# Editing a nanobody against a DUF2524 family protein

The target is a DUF2524 family protein from a Syntrophomonadaceae bacterium.

Target sequence: MTVKSRYQKLNQQLYHSSQEAIRTAQQAHNAVTQAQSSLLPQEIQYAEHKVCEALSYLRQVQDQLQNQDIAPEIRQSLKQEESRLMQEYELF

Starting nanobody, numbered sequentially along the chain: EVQLVESGGGLVQAGGSLGLSCSASGLTVMISNMGWYRQAPGKQREFVARIRGFDITDYADTVKGRFTISRDNAKNTVYLQMNSLKPEDTAVYYCSSKNIVGLEYWGQGTLVTVSS

The two are predicted to dock like this:
């Protein structure tokens, strides 16, 4: 594996991880919406768990992107999803 | 079942310090709006401090600079460090939370008495 080929593979892995973190954030939003509709304690606890997982994963991926030359749109999307999840609690 | 349990209250001399703790179960402190309120005898419950996302904190003007709210997400616990205590700080202190769907919960309270 050449140096160029290793760099390409690393960028693809970071791109995939970023997309997975964004997907995890969307799943957390869906869980919150379901809990808001039902107000069932189990669904509220599940939503809390999913939000904690999503925030952890978003932070982890953003740390991995530090000092990497990856598209600014992906960085912005990760920050937007983190901010969106954090802002949903301010109203409650 | 959500429970908030306050601890750390007691009798302290004016100018002294006291640390309060609020241990939470059935909710997640990291993603909840957590706060401290107090109620002196014959008075309405009043806001003291709150901590929200991104560790954003707010304080009542009467305690600003003397009190510090913080949290330990791993222990699911919120703290109120009270310094430079005055007799006017005498009250029952309550931990409060508002969870991810907006439901509010309150602890039973812990008594703080500040003697002159």
């Amino acid at each position: 594996m050449t140096v160029k080929s290793r760099y390409q593979k690393l960028n693809q892995q970071l791109y995939h991880s970023s997309q997975e973190a964004i997907r995890t954030a969307q799943q957390a939003h869906n869980a919150v919406t379901q809990a808001q509709s039902s107000l069932l304690p189990q669904e509220i606890q599940y939503a809390e768990h999913k939000v904690c997982e999503a925030l952890s994963y978003l932070r982890q991926v953003q740390d991995q992107l530090q000092n990497q030359d990856i598209a600014p749109e992906i960085r912005q999307s990760l920050k937007q999803e983190e901010s969106r999840l954090m802002q949903e609690y301010e109203l409650f | 079942e959500v429970q908030l349990v306050e601890s750390g209250g007691g009798l302290v001399q004016a100018g002294g310090s006291l640390g309060l703790s609020c241990s939470a179960s059935g909710l997640t402190v990291m993603i909840s709006n957590m706060g401290w309120y107090r109620q002196a005898p014959g008075k309405q419950r009043e806001f003291v401090a709150r901590i929200r996302g991104f560790d954003i904190t707010d304080y009542a003007d009467t305690v600003k600079g003397r009190f510090t709210i913080s949290r330990d997400n791993a222990k699911n616990t919120v703290y109120l460090q009270m310094n430079s205590l005055k007799p006017e700080d005498t009250a029952v202190y309550y931990c409060s939370s508002k969870n991810i769907v907006g439901l509010e919960y309150w602890g039973q309270g812990t008594l703080v008495t500040v003697s002159s």

All structures and binding effects here are predicted by computation, not measured.

## Round 1: I31Y, R52E, G53E

The I31Y/R52E/G53E variant shows far poorer predicted binding, with no reliable pose. In the starting design, binder Ile31 rests against target Glu48, Val51, Cys52 and Tyr89, and binder Arg52 against target Glu90. Tyrosine may crowd the first patch, and the new glutamates may repel Glu90.

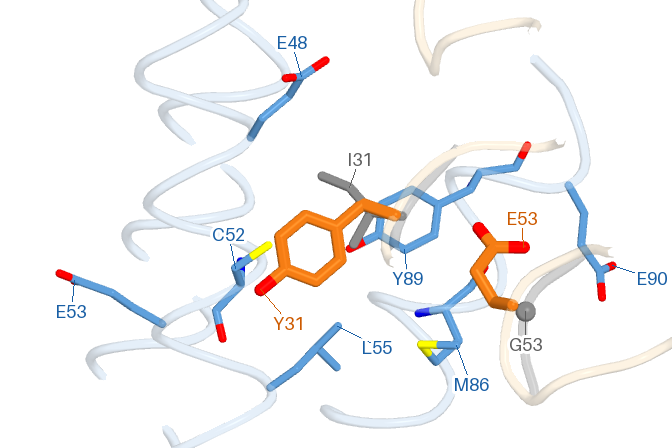
I31Y and G53E overlaid on the earlier pose near target Glu48, Met86 and Glu90, with old side chains gray, new ones orange and target residues blue. These views use one predicted model apiece and draw its polar contacts as dashes; the text follows the consensus of the predictions, so the two can differ.

## Round 2: T28R, F54A, I100L

Consider T28R, F54A and I100L. Relative to the incumbent, still the starting design, predicted affinity is sharply lowered. Before editing, binder Thr28 hydrogen-bonds to target Glu48, binder Phe54 meets target Met86, and binder Ile100 sits among target Val32, Glu48, Val51 and Tyr89. The variant cannot be placed reliably, and any of these disturbances could be responsible.

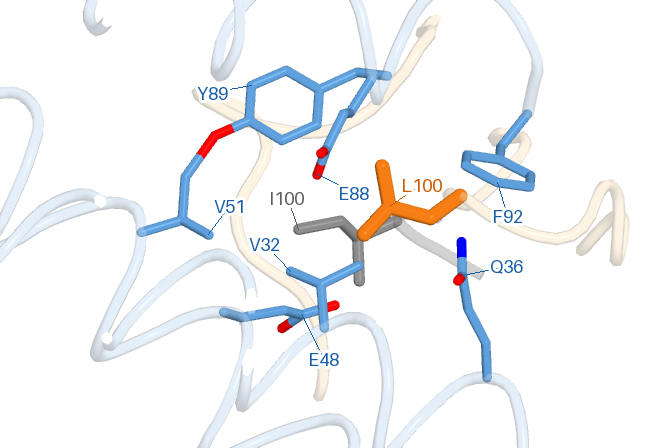
I100L overlaid on the earlier pose near target Val32, Val51 and Tyr89.

## Round 3: N33I, R52Q, K98Y

Computed for N33I, R52Q and K98Y: much weaker binding to the target, with an uncertain pose. Isoleucine cannot reproduce binder Asn33's hydrogen bond to the target Tyr89 backbone. Glutamine removes a positive charge beside target Glu90, and tyrosine puts a ring where binder Lys98 lies against target Phe92.

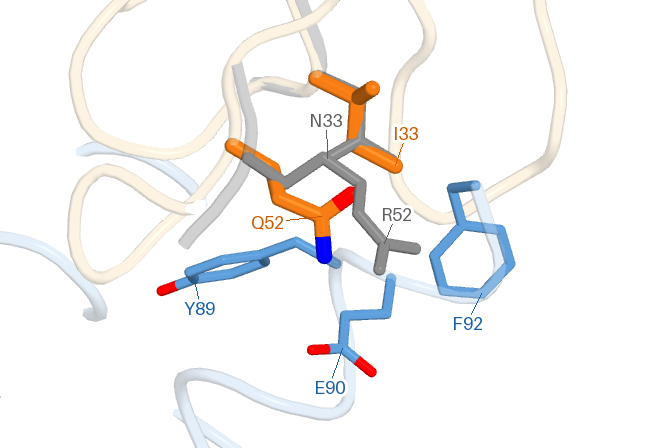
N33I and R52Q overlaid on the earlier pose near target Tyr89, Glu90 and Phe92.

## Round 4: L27H, I100Y

The L27H/I100Y variant shows much poorer modelled binding and no dependable placement. Binder Leu27 only grazes target Glu48, so suspicion falls on binder position 100, where tyrosine may be too large for the largely hydrophobic site isoleucine occupies.

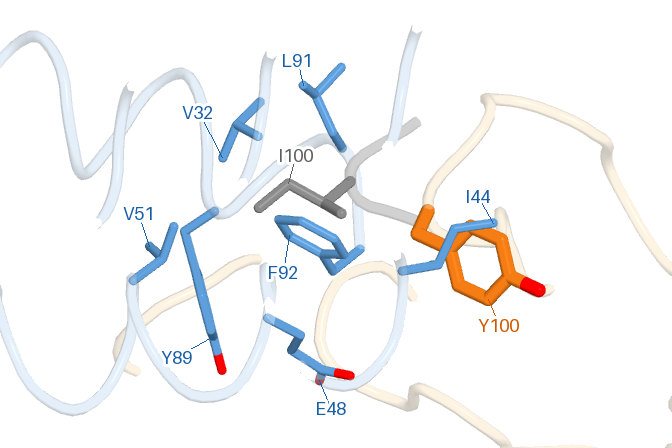
I100Y near target Val32, Glu48, Val51 and Tyr89.

## Round 5: F54W, G102Q

Consider F54W and G102Q. Predicted affinity is neither clearly raised nor lowered, and the incumbent stays. Binder Trp54 keeps the contact with target Met86 and also reaches Glu82, Ser83 and Phe92, while binder Gln102 newly meets target Glu90. Binder Asn33 loses its hydrogen bond. Covering more surface brings no evident net benefit.

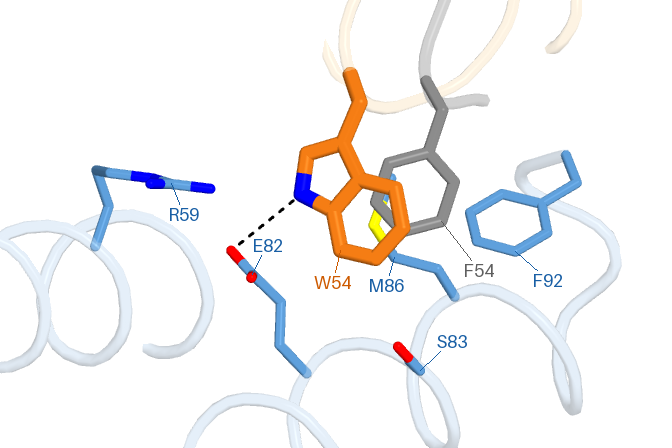
F54W near target Glu82, Ser83, Met86 and Phe92.

## Round 6: K98M, N99H, V101L

Computed for K98M, N99H and V101L: far weaker binding, without a trustworthy pose. In the incumbent, binder Val101 nestles among target Ala35, Gln36, Leu39 and Ile44, where leucine may be too long. Losing the charge of binder Lys98 or enlarging the lightly engaged Asn99 could also contribute.

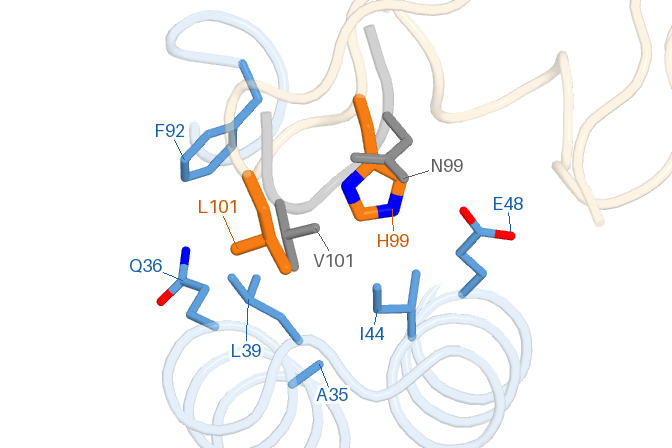
V101L and N99H overlaid on the earlier pose near target Ala35, Leu39 and Ile44.

## Round 7: N33A, K98R

The N33A/K98R variant shows essentially unchanged predicted binding and is not kept. Binder Ala33 gives up the hydrogen bond to target Tyr89, while binder Arg98 lies against target Phe92 as lysine does. The bond appears dispensable, unless arginine compensates for it.

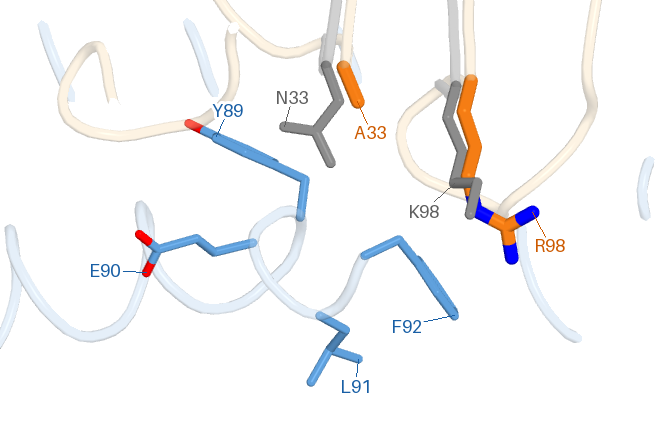
N33A and K98R near target Tyr89 and Phe92.

## Round 8: N33R, V101R

Consider N33R and V101R. Expected affinity falls far below the incumbent's, and the pose becomes uncertain. A long, charged arginine probably suits the mostly nonpolar surroundings of binder Val101 poorly, though the other arginine may also crowd target Tyr89.

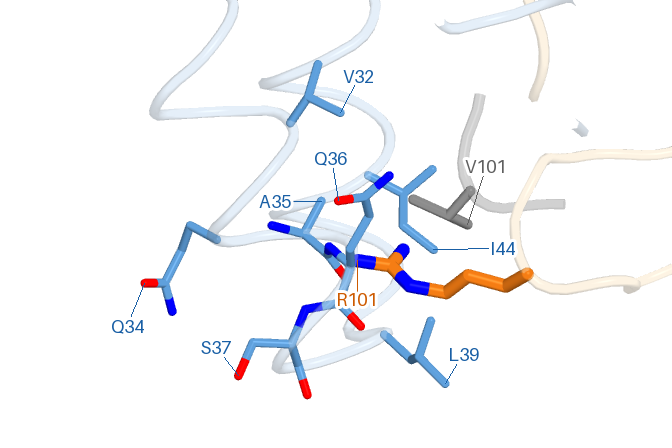
V101R overlaid on the earlier pose near target Ala35, Gln36, Leu39 and Ile44.

## Round 9: F54S, K98R

Computed for F54S and K98R: tighter binding to the target. Both edits enter the incumbent. Binder Ser54 trades phenylalanine's contact with target Met86 for a hydrogen bond to target Glu90, and binder Arg98 stays against target Phe92. A hydroxyl pairs well with a carboxylate, and K98R brings no gain alongside N33A, so serine is the likelier contributor, although neither edit is tested alone.

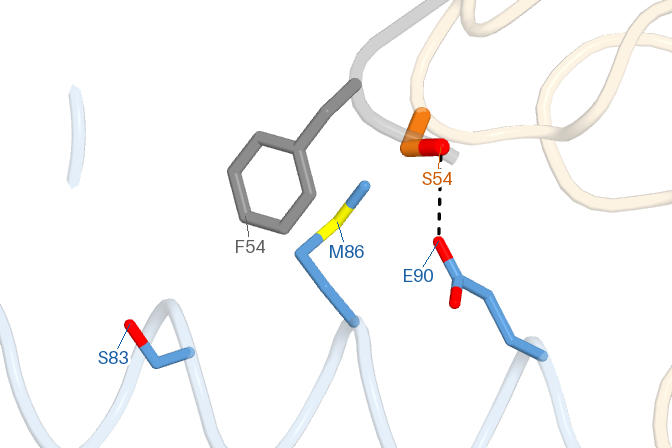
F54S near target Ser83, Met86 and Glu90.

## Round 10: I31P, S32R, N99T

The I31P/S32R/N99T variant shows better predicted binding and becomes the incumbent. Binder Pro31 relinquishes isoleucine's contacts. Binder Arg32, replacing a barely engaged serine, forms a salt bridge with target Glu90, hydrogen-bonds to target Tyr89 and lies against both it and Phe92. Binder Thr99 settles onto target Ile44.

The pose shifts, taking binder Thr28 off target Glu48 and bringing binder Val29 against target Glu48, His49 and Phe92. Charge pairing plausibly helps, but the gain belongs to the combination.

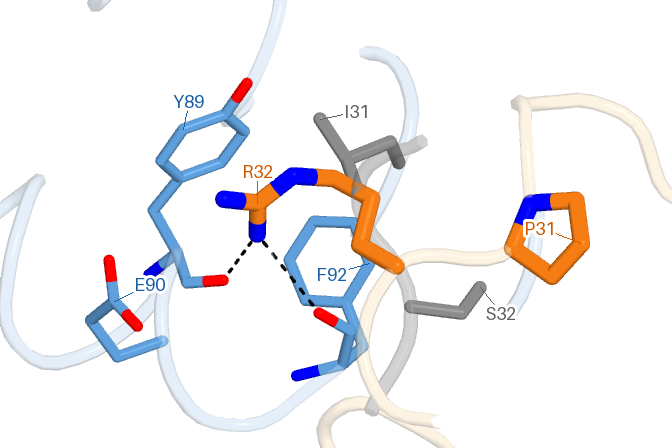
I31P and S32R near target Tyr89, Glu90 and Phe92, with the old binder overlaid on the new pose.

## Round 11: T28S, L103Y

Consider T28S and L103Y. Predicted affinity is greatly lowered, and no reliable pose emerges. The incumbent's Thr28 touches and hydrogen-bonds to target Gln45; serine keeps the hydroxyl but lacks the methyl. Binder Leu103 only brushes target Leu39 and Ile44. These contacts do not explain so large a loss.

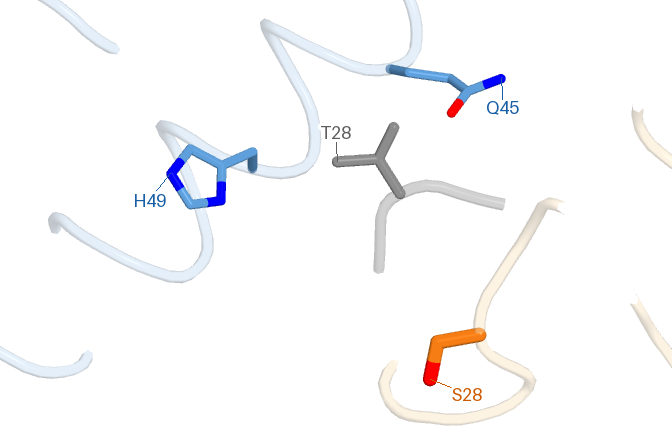
T28S overlaid on the earlier pose near target Gln45 and His49.

## Round 12: G53I, I100V

Computed for G53I and I100V: tighter binding, so both are carried forward. Where glycine hardly reaches the target, binder Ile53 lies against target Val51, Cys52 and Glu90, and its backbone hydrogen-bonds to that glutamate. Binder Val100 retains target Val32 and Glu48, including its backbone hydrogen bond, and exchanges target Val51, Leu91 and Phe92 for Tyr89.

The pose shifts again. Binder Val29 loses its new contacts, binder Pro31 meets target His49 and Cys52, and binder Asn33 regains its bond to target Tyr89. Adding bulk in one loop while trimming another may let the nanobody seat better against the target's helices.

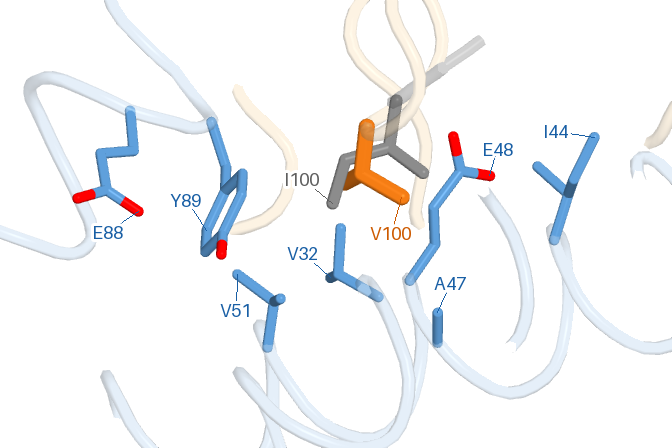
I100V near target Val32, Glu48 and Tyr89.

## Round 13: I53L, L103Y

The I53L/L103Y variant shows far poorer predicted binding. Binder Leu53 keeps target Val51 and Glu90 but loses Cys52, and binder Pro31 leaves target His49. Binder Arg98 and Val100 gain contacts with target Leu91 and Ala47, respectively. Isoleucine's shape may matter, yet L103Y also features in round 11. Its faint contact with target Leu39 offers no explanation.

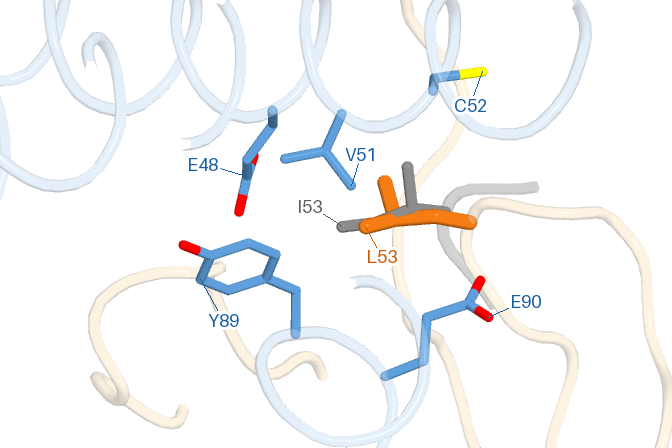
I53L near target Val51, Cys52 and Glu90.

## Round 14: I53H, S54H

Consider I53H and S54H. Relative to the incumbent, modelled affinity drops steeply. In a shifted pose, binder His53 hydrogen-bonds to target Tyr89 and Phe92, abandoning the patch at target Val51 and Cys52. Binder His54 loses serine's contact with target Leu55 and its hydrogen bonds to target Arg59 and Glu90. Binder Pro31 and Asn33 lose contacts too, suggesting that adjacent rings cannot fit the previous arrangement.

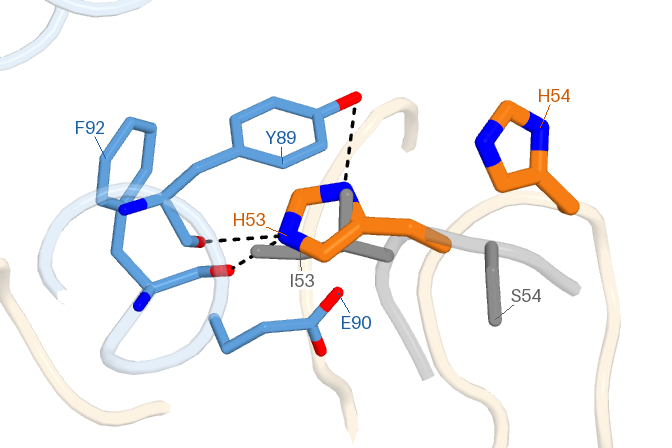
I53H and S54H near target Tyr89, Glu90 and Phe92, with the old binder overlaid on the new pose.

## Round 15: P31G, T99Y, V101K

Computed for P31G, T99Y and V101K: much weaker binding, with no settled pose. Glycine removes the proline ring that meets target His49 and Cys52 and may loosen the loop. Binder Thr99 and Val101 both touch target Ile44, where added bulk and charge are probably unwelcome.

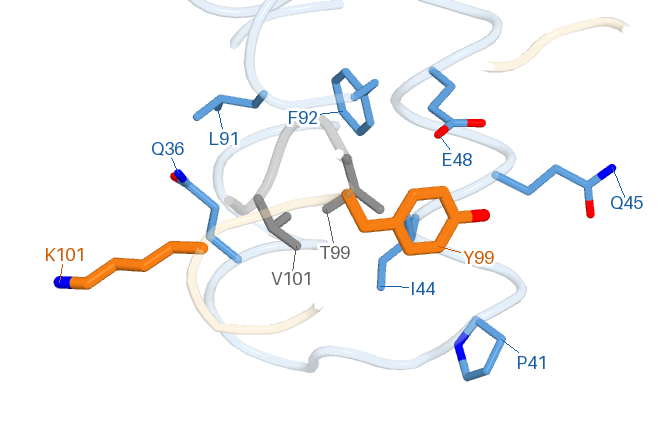
T99Y and V101K near target Gln36, Ile44 and Glu48.

## Round 16: R52K, R98M, V100K

The R52K/R98M/V100K variant shows far poorer predicted binding and cannot be positioned with confidence. Lysine may not reproduce the geometry of binder Arg52's salt bridge with target Glu90, and methionine removes the charge beside target Phe92. Binder Lys100 could reach target Glu48, but burying it near target Val32 and Tyr89 is probably costly.

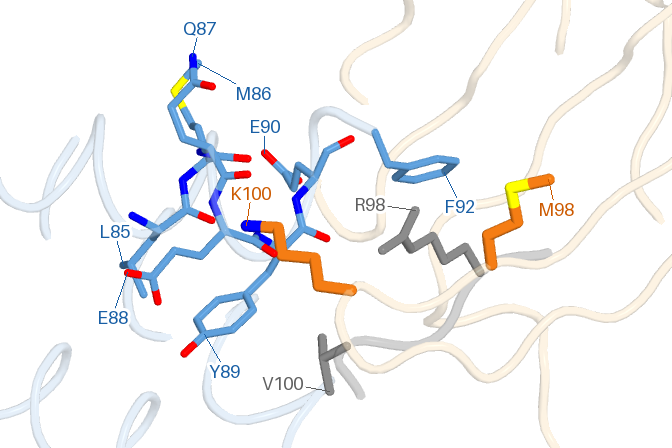
V100K and R98M overlaid on the earlier pose near target Tyr89, Glu90 and Phe92.

## The final design and what this target favors

The best design comes from round 12 and carries I31P, S32R, G53I, F54S, K98R, N99T and I100V. It is predicted to bind far better than the start, through a confidently modelled interface.

Final sequence: EVQLVESGGGLVQAGGSLGLSCSASGLTVMPRNMGWYRQAPGKQREFVARIRISDITDYADTVKGRFTISRDNAKNTVYLQMNSLKPEDTAVYYCSSRTVVGLEYWGQGTLVTVSS

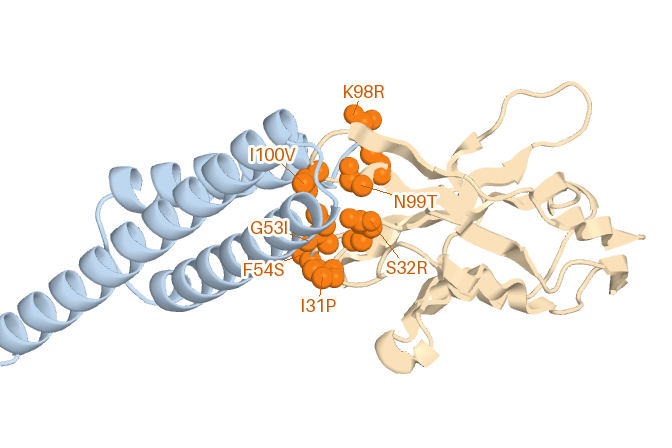
The final complex, with the target pale blue, the binder pale orange and side chains that differ from the start as orange spheres.

The predictions favor compact, branched side chains against the target's helices: binder Ile53 at target Val51 and Cys52, binder Thr99 and Val101 around target Ile44, and binder Val100 at target Val32 and Tyr89. Binder Pro31 adds contact with target His49 and Cys52.

They also favor partners for the target's glutamates. In the final pose, binder Arg32 pairs with target Glu48, and binder Arg52 with target Glu90 despite the nearby target Arg59. The binder's small, polar Ser54 hydrogen-bonds to both Arg59 and Glu90. Binder Asn33, Arg50 and Arg98 gather around target Phe92.

The predictions argue against longer or charged residues at binder positions 100 and 101, replacing Arg52, paired histidines at 53 and 54, and tyrosine at 103. Because every round combines edits, these individual preferences remain inferences.